Interviewer: The target is an archaeal TATA-box-binding protein, with this sequence: MVEDDDIEIQNVVASATFNQRLPLDRIAIYLENTEYEPEQFPGLVYRLENPKAAALLFGSGKVVCTGTKSPEQAKEATHKIIDELREADVEIDTKPDVTVQNIVASSQLEGTLNQKQ

The starting minibinder is: GEEVVIDVEAAMEILKEYFPELFEEMEKKLSPDSIVVVAALMAIVAEDIPDIEDEEERREFLKRVLEFLLRLFEEIESQ

Co-folded model of the target and the binder:
């Protein structure tokens, strides 16, 4: 039978921020399914399968997880990435702040508070 | 409490001004949600890159980053 327009796939973004630098070259050595070619892209790309997701890790401590089908999966994928980073014997000393958000929506709330200038 | 929020609207305006052909390609190939994420990632990259004094060299580097992200997000959306 015909698949209809009710099937909807959205890119959902979750982010985490570590209060430390991330050793991307070390992460690329210890984790599989990573791509780190800093001359082309300064972040590390880490691909997950369950849930299917792509995570981008930056030396600044920022992690962006995208490509999942729901906010719940985005949060699950982000936590899984954090767990794997800690298991890979890379020096992750802090618990990061994990947020599931539409980055544009966060900008709207900030803009309202700062309009006075 | 307060997190640092990436100014996606400013990043999108910069992308449209500096890389208009790539931005048009993004609009044709990617969903609106993916374009927002790419803009946010470009803002992150702009903060994280080495201090490149030459403006033309900095722009060429950012262009290559944007090309990389376009290919990456095409792959993501195809899955």
């Amino acid at each position: 039978m015909v698949e209809d327009d009710d099937i909807e796939i959205q890119n959902v973004v979750a982010s985490a921020t570590f209060n430390q630098r991330l050793p991307l070259d070390r992460i690329a050595i210890y984790l599989e399914n990573t791509e780190y070619e800093p001359e082309q892209f300064p972040g590390l790309v880490y691909r997950l399968e369950n849930p299917k997701a792509a995570a981008l890790l930056f030396g600044s401590g920022k992690v962006v997880c995208t490509g999942t089908k729901s906010p719940e999966q985005a949060k699950e994928a982000t936590h899984k990435i954090i767990d794997e980073l800690r298991e890979a014997d890379v020096e992750i000393d802090t618990k990061p702040d994990v947020t599931v958000q539409n980055i544009v929506a966060s900008s709207q709330l900030e803009g309202t508070l700062n309009q006075k200038q | 409490g307060e997190e640092v929020v990436i100014d996606v609207e400013a990043a999108m305006e910069i992308l449209k001004e500096y890389f208009p052909e790539l931005f048009e390609e993004m609009e044709k190939k990617l969903s609106p949600d993916s374009i927002v994420v790419v803009a946010a990632l470009m803002a992150i990259v702009a903060e994280d890159i080495p201090d490149i004094e030459d403006e033309e060299e900095r722009r060429e580097f950012l262009k290559r980053v944007l090309e990389f992200l376009l290919r990456l997000f095409e792959e993501i959306e195809s899955q």

Designer: Every structure and outcome here is a computed prediction, with no binding measurement behind it.

Interviewer: The first binder variant has glutamine in place of Glu47, phenylalanine in place of Leu69 and valine in place of Leu72. What happens?

Designer: It is expected to hurt badly, so the starting design remains the current lead. Binder Glu47 forms a salt bridge with target Lys62, while the two leucines cover target Phe41 and Val45. Removing the charge and reshaping that hydrophobic surface could both matter, but the variant cannot be placed reliably on the target.

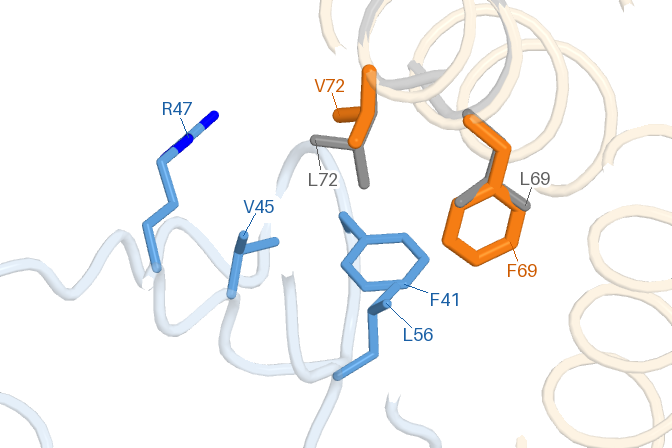
Phenylalanine in place of Leu69 and valine in place of Leu72, overlaid on the earlier pose, with old side chains gray, new ones orange, and target Phe41, Val45 and Leu56 blue. Only one of the repeated predictions is pictured each time, with dashes for its possible hydrogen bonds; the text counts only contacts that most of the models share.

Interviewer: What about leucine in place of Ile44 and phenylalanine in place of Glu75?

Designer: That pair is expected to hurt. Binder Ile44 rests against target Phe58, whereas leucine, branched differently, only grazes target Val13, Lys62 and Gln101 in a shifted pose. The phenylalanine gives up a salt bridge to target Arg47 and finds no steady partner.

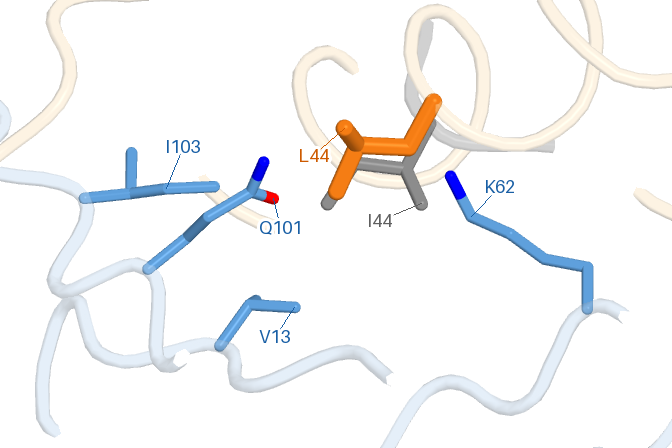
Leucine in place of Ile44 near target Val13, Lys62 and Gln101, with the old binder overlaid on the new pose.

Interviewer: And alanine in place of Asp33, with glutamate in place of Asp48?

Designer: These are expected to help, and both enter the current lead. Binder Asp33 only brushes the target, but alanine sits against target Asn11 and makes a backbone hydrogen bond to it. Glutamate keeps the hydrogen bond to target Ser60, and its longer chain also reaches target Phe58. Either edit could account for the gain.

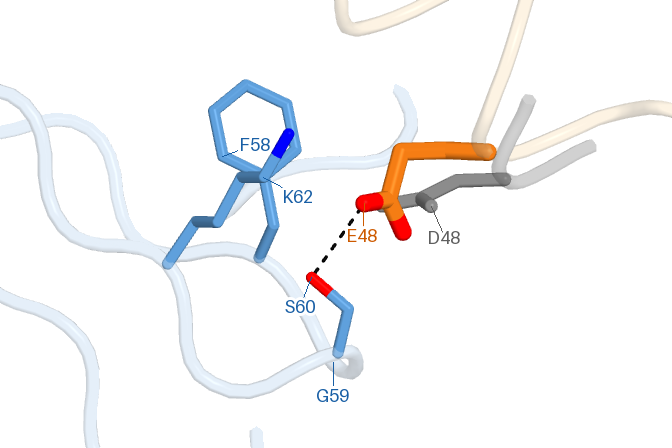
Glutamate in place of Asp48, with target Phe58, Ser60 and Lys62.

Interviewer: How about tyrosine in place of Glu47 and isoleucine in place of Glu48?

Designer: They are expected to hurt severely, and no dependable pose emerges. The binder's neighboring glutamates engage target Lys62 and Ser60. Tyrosine cannot supply the salt bridge, nor isoleucine the side-chain hydrogen bond, which may explain the loss.

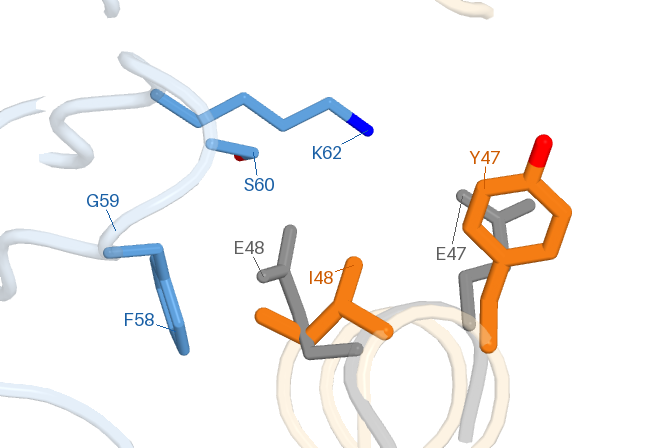
Tyrosine in place of Glu47 and isoleucine in place of Glu48, overlaid on the earlier pose beside target Ser60 and Lys62.

Interviewer: What comes of tyrosine in place of Gly1 and isoleucine in place of Val45?

Designer: This variant is expected to hurt greatly. Tyrosine gains contact with target Asn102, while isoleucine keeps target Phe41 and Phe58 but loses target Pro42. The pose shifts and other hydrophobic contacts rearrange, perhaps because the extra bulk fits poorly.

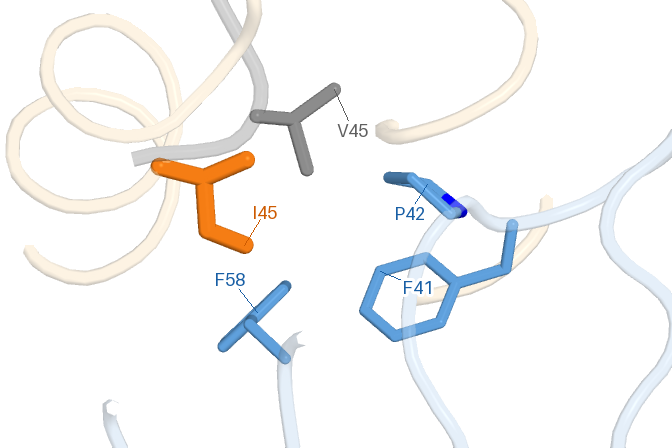
Isoleucine in place of Val45, with target Phe41, Pro42 and Phe58.

Interviewer: Suppose we put aspartate in place of Glu48 and alanine in place of Glu75?

Designer: That is expected to hurt a great deal. The shorter acid still hydrogen-bonds to target Ser60, but trades target Phe58 for Lys62. Alanine removes the salt bridge to target Arg47, so the binder plausibly loosens at two separate sites.

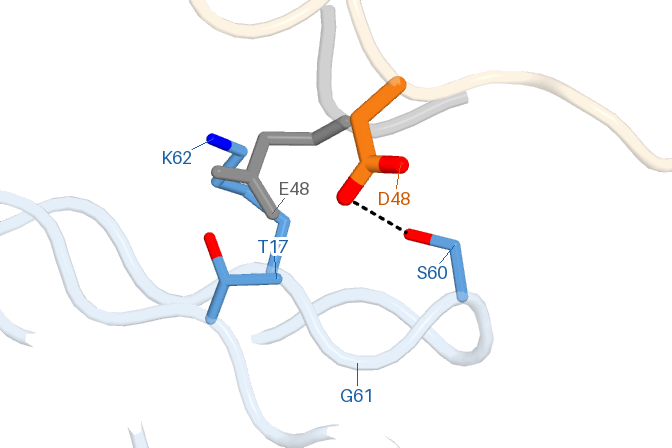
Aspartate in place of Glu48 near target Ser60 and Lys62, with the old binder overlaid on the new pose.

Interviewer: And methionine in place of Phe68, with arginine in place of Leu69?

Designer: Together they are expected to hurt badly, leaving the binder's placement uncertain. Both original residues, on the binder's fourth helix, lie against target Phe41, and the ring also meets target Glu35 and Val45. A flexible chain and a positive charge probably cover this largely hydrophobic patch less well.

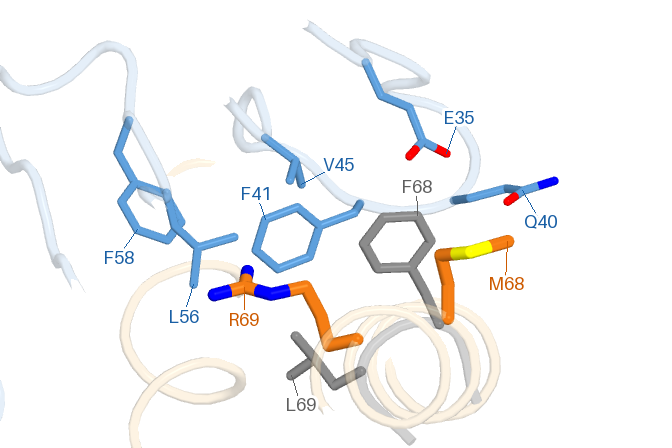
Methionine in place of Phe68 and arginine in place of Leu69, overlaid on the earlier pose beside target Glu35, Phe41 and Val45.

Interviewer: What about glutamine in place of Leu69 and lysine in place of Glu75?

Designer: Those are expected to hurt substantially. Glutamine loses the contact with target Phe41, and lysine switches the salt bridge from target Arg47 to target Glu35 as the pose moves. The new ion pair apparently cannot make up for what is lost.

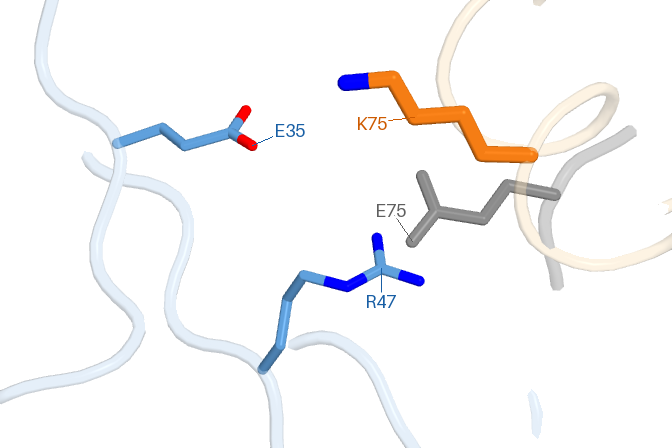
Lysine in place of Glu75, with target Glu35 and Arg47.

Interviewer: How does isoleucine in place of Val5 fare with phenylalanine in place of Arg71?

Designer: The combination is expected to hurt. Binder Val5 skims target Leu109 through Gly111, and binder Arg71 skims target Gln40. Neither replacement holds a contact, and binder Phe68 slips away from target Glu35. Such small changes leave the cause unclear.

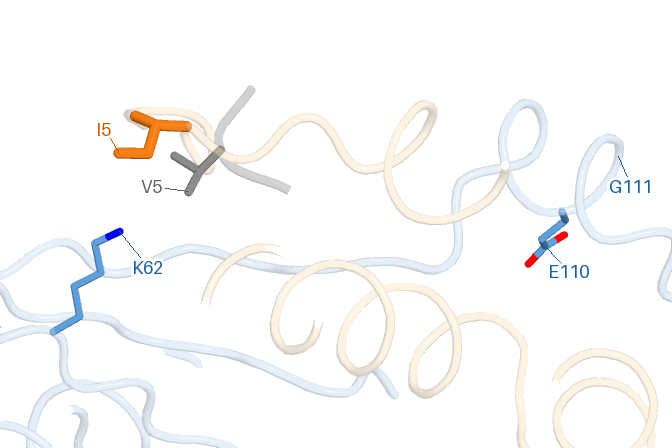
Isoleucine in place of Val5, with target Glu110 and Gly111.

Interviewer: Now take leucine in place of Glu2, histidine in place of Asp7 and leucine in place of Val37.

Designer: This set is expected to help, and all three join the current lead. On the binder's third helix, Val37 meets target Asn11 and Val13, whereas leucine spans target Val13, Thr66 and Ile103. A longer hydrophobic chain may cover those strands better. The two loop edits make no lasting target contact, though they could still contribute.

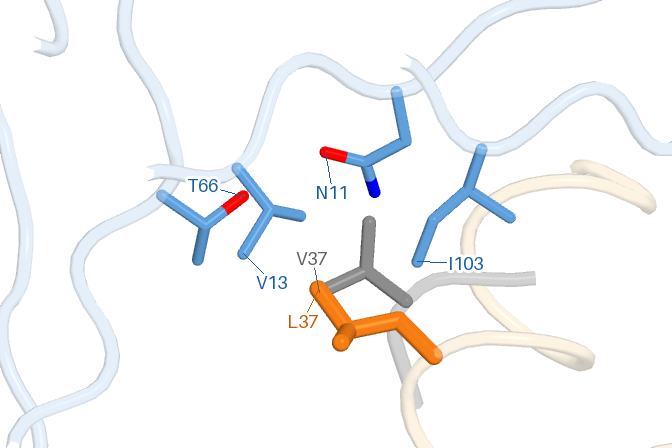
Leucine in place of Val37, with target Asn11, Val13, Thr66 and Ile103.

Interviewer: What of tryptophan in place of both Leu41 and Val45, plus histidine in place of Ile76?

Designer: That is expected to hurt severely. Binder Trp41 loses leucine's contacts with target Leu56 and Phe58, meeting target Val64 and Thr66, while binder Trp45 loses target Pro42 and Phe58. The rings may be too bulky here. Binder position 76 also leaves target Ala54 for a hydrogen bond with target Arg47.

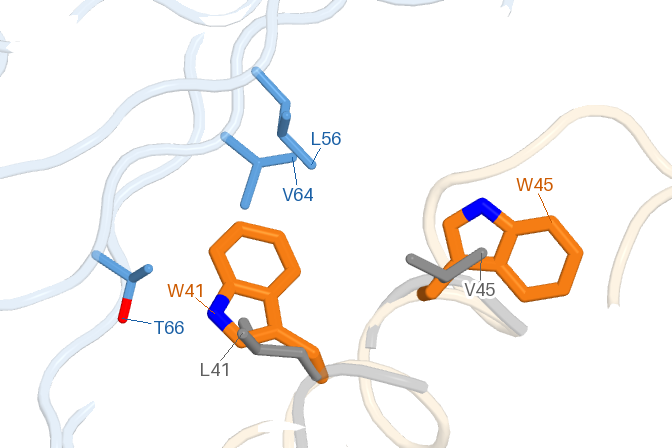
Tryptophan in place of Leu41 and Val45, with target Leu56, Val64 and Thr66 and the old binder overlaid on the new pose.

Interviewer: And serine in place of Val65, with lysine in place of Arg71?

Designer: They are expected to help, making this the current lead. Serine keeps valine's contact with target Phe41 and adds hydrogen bonding to the backbone of target Gln40. A small polar residue seems to suit that loop, perhaps outweighing the loss of binder Arg71's hydrogen bond to the same glutamine.

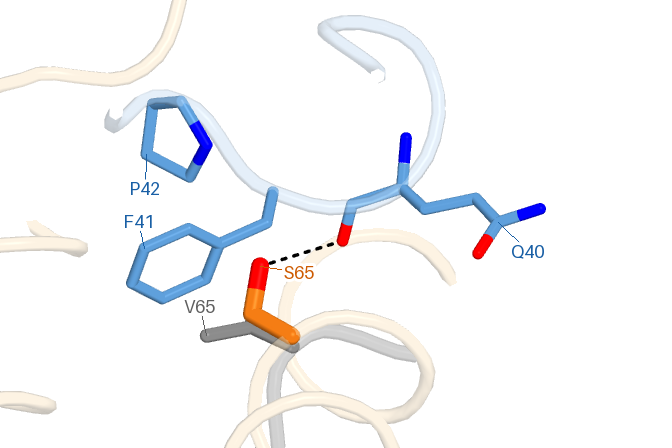
Serine in place of Val65, with target Gln40, Phe41 and Pro42.

Interviewer: What about serine in place of Val4 and valine in place of Glu74?

Designer: Little change is expected, and neither is kept. Binder position 4 loses only a glancing contact with target Gln101, and position 74 has no regular target partner either way.

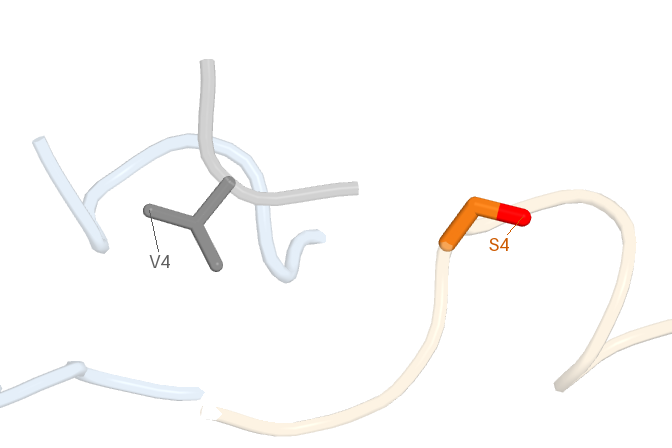
Serine in place of Val4, with the old binder overlaid on the new pose and no target residue near enough to draw.

Interviewer: And isoleucine in place of Leu41, with valine in place of Ala43?

Designer: These are expected to leave things about level, so the current lead stands. Isoleucine retains target Leu56 but loses target Phe58 and Val64, while binder position 43 stays out of contact. The contacts don't explain why this costs so little.

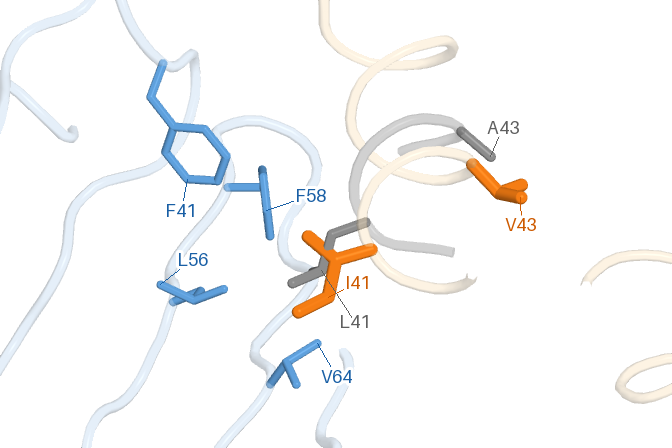
Isoleucine in place of Leu41 and valine in place of Ala43, with target Leu56, Phe58 and Val64.

Interviewer: Consider phenylalanine in place of Ser65, alanine in place of Phe68 and tyrosine in place of Leu72.

Designer: The trio is expected to hurt greatly, with no trustworthy pose. It removes the hydroxyl beside target Gln40 and the ring covering target Phe41, and puts a larger, more polar group where leucine meets target Val45 and Leu56. Any of these could be responsible.

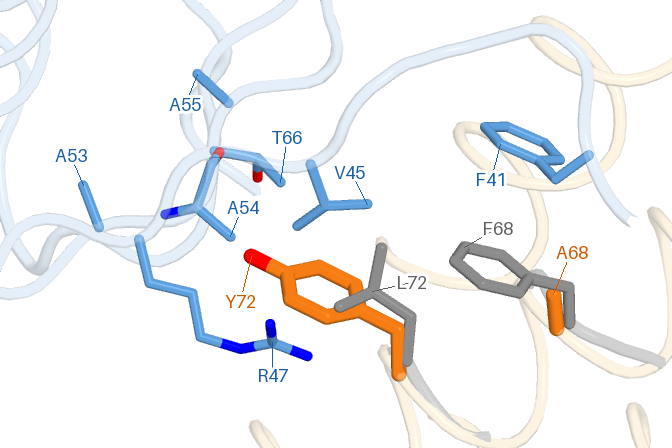
Alanine in place of Phe68 and tyrosine in place of Leu72, overlaid on the earlier pose beside target Phe41, Val45 and Ala54.

Interviewer: How about phenylalanine in place of Leu2, leucine in place of Val45 and isoleucine in place of Leu69?

Designer: They are expected to hurt. Phenylalanine picks up target Ser15, leucine adds target Phe58, and isoleucine keeps target Phe41. However, binder Leu41, Leu72 and Phe73 lose target Phe58, Leu56 and Thr66 respectively, suggesting that the local gains disturb the wider fit.

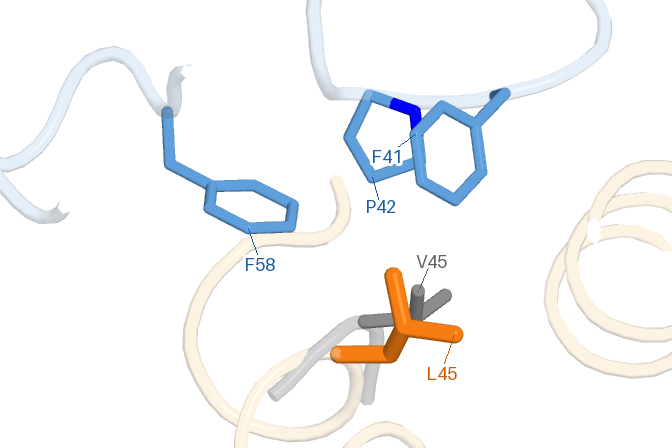
Leucine in place of Val45, with target Phe41, Pro42 and Phe58.

Interviewer: What follows from lysine in place of Val5 and phenylalanine in place of both Ile14 and Leu72?

Designer: No real difference is expected, and the edits are dropped. Binder Phe72 keeps target Val45 and Leu56 and gains target Ala54 as binder Ile76 loses it, possibly an even trade. The other two positions have little or no target contact.

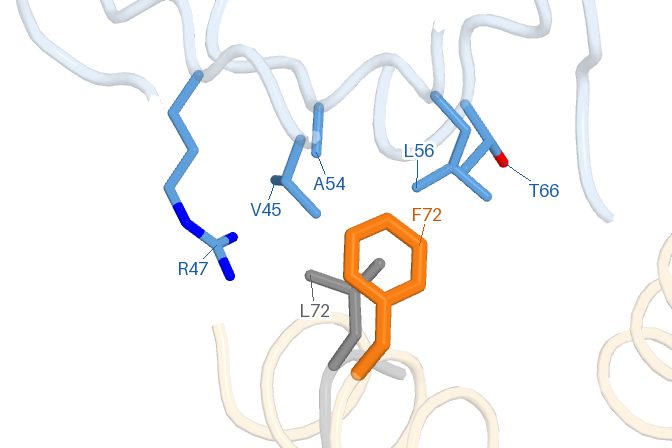
Phenylalanine in place of Leu72, with target Val45, Ala54 and Leu56.

Interviewer: And lysine in place of Leu41, with valine in place of Glu75?

Designer: That pairing is expected to hurt badly. Lysine loses target Phe58 and brings a charge against target Leu56 and Val64, where shedding water is probably costly. Valine remains near target Arg47 but cannot form the salt bridge.

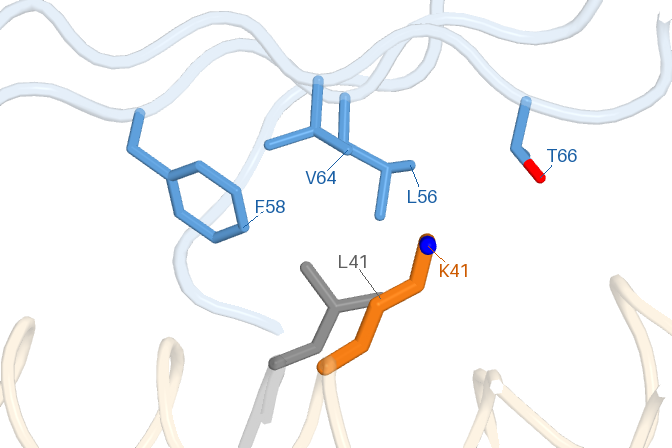
Lysine in place of Leu41, with target Leu56, Phe58, Val64 and Thr66.

Interviewer: What about valine in place of Pro32, glycine in place of Glu48 and isoleucine in place of Phe61?

Designer: These are expected to hurt. Valine makes firmer contact with target Ala105, but glycine gives up target Pro42, Phe58 and Ser60, and isoleucine loses target Glu39 and Pro42. Binder Ser65 also stops hydrogen-bonding to target Gln40, so the hold on both target loops probably suffers.

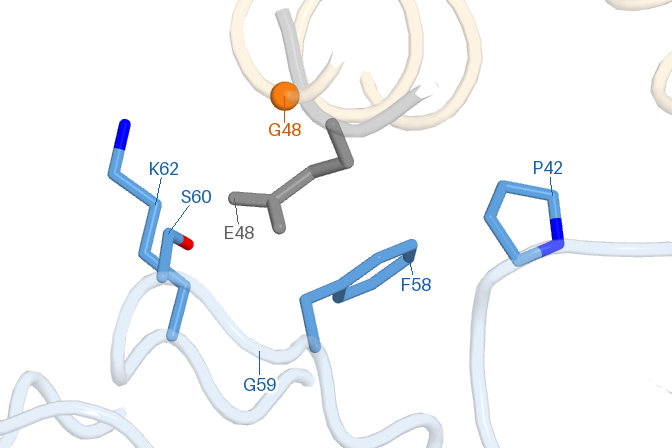
Glycine in place of Glu48, with target Pro42, Phe58 and Ser60.

Interviewer: Which design comes out best overall?

Designer: The current lead, predicted to be far better than the start: GLEVVIHVEAAMEILKEYFPELFEEMEKKLSPASIVLVAALMAIVAEEIPDIEDEEERREFLKRSLEFLLKLFEEIESQ

It carries leucine in place of Glu2 and Val37, histidine in place of Asp7, alanine in place of Asp33, glutamate in place of Asp48, serine in place of Val65 and lysine in place of Arg71.

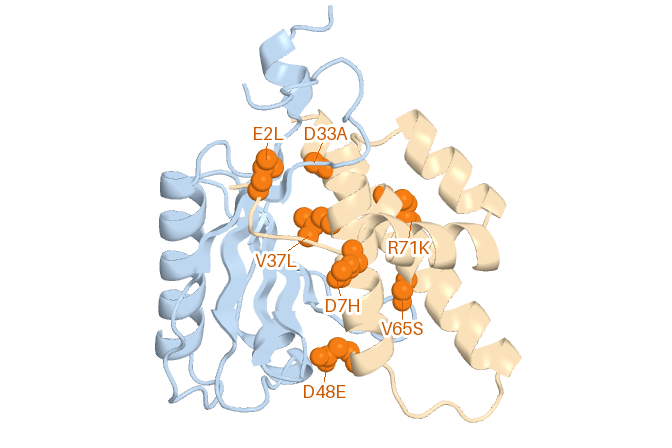
The final complex, with the target pale blue, the binder pale orange and side chains that differ from the start as orange spheres.

Interviewer: So what does this target want from a binder?

Designer: The predictions favor two helices presenting a hydrophobic face with polar anchors. On the binder's third helix, Leu37, Leu41, Ile44 and Val45 lay aliphatic chains over target Val13, Leu56, Phe58, Val64 and Pro42. On its fourth, Phe68, Leu69 and Leu72 cover target Phe41, Val45 and Leu56.

Around that face, they favor glutamates at binder positions 47, 48 and 75, facing target Lys62, Ser60 and Arg47 respectively. They also favor small residues at two spots: binder Ala33 against target Asn11, and binder Ser65 beside the backbone of target Gln40.

Because the edits come in groups, each preference is an inference. Isoleucine at binder position 41 and phenylalanine at 72 appear tolerated. The predictions argue against removing the acidic anchors, putting lysine or tryptophan at 41, enlarging the valine at 45, losing the ring at 68 or making 69 polar.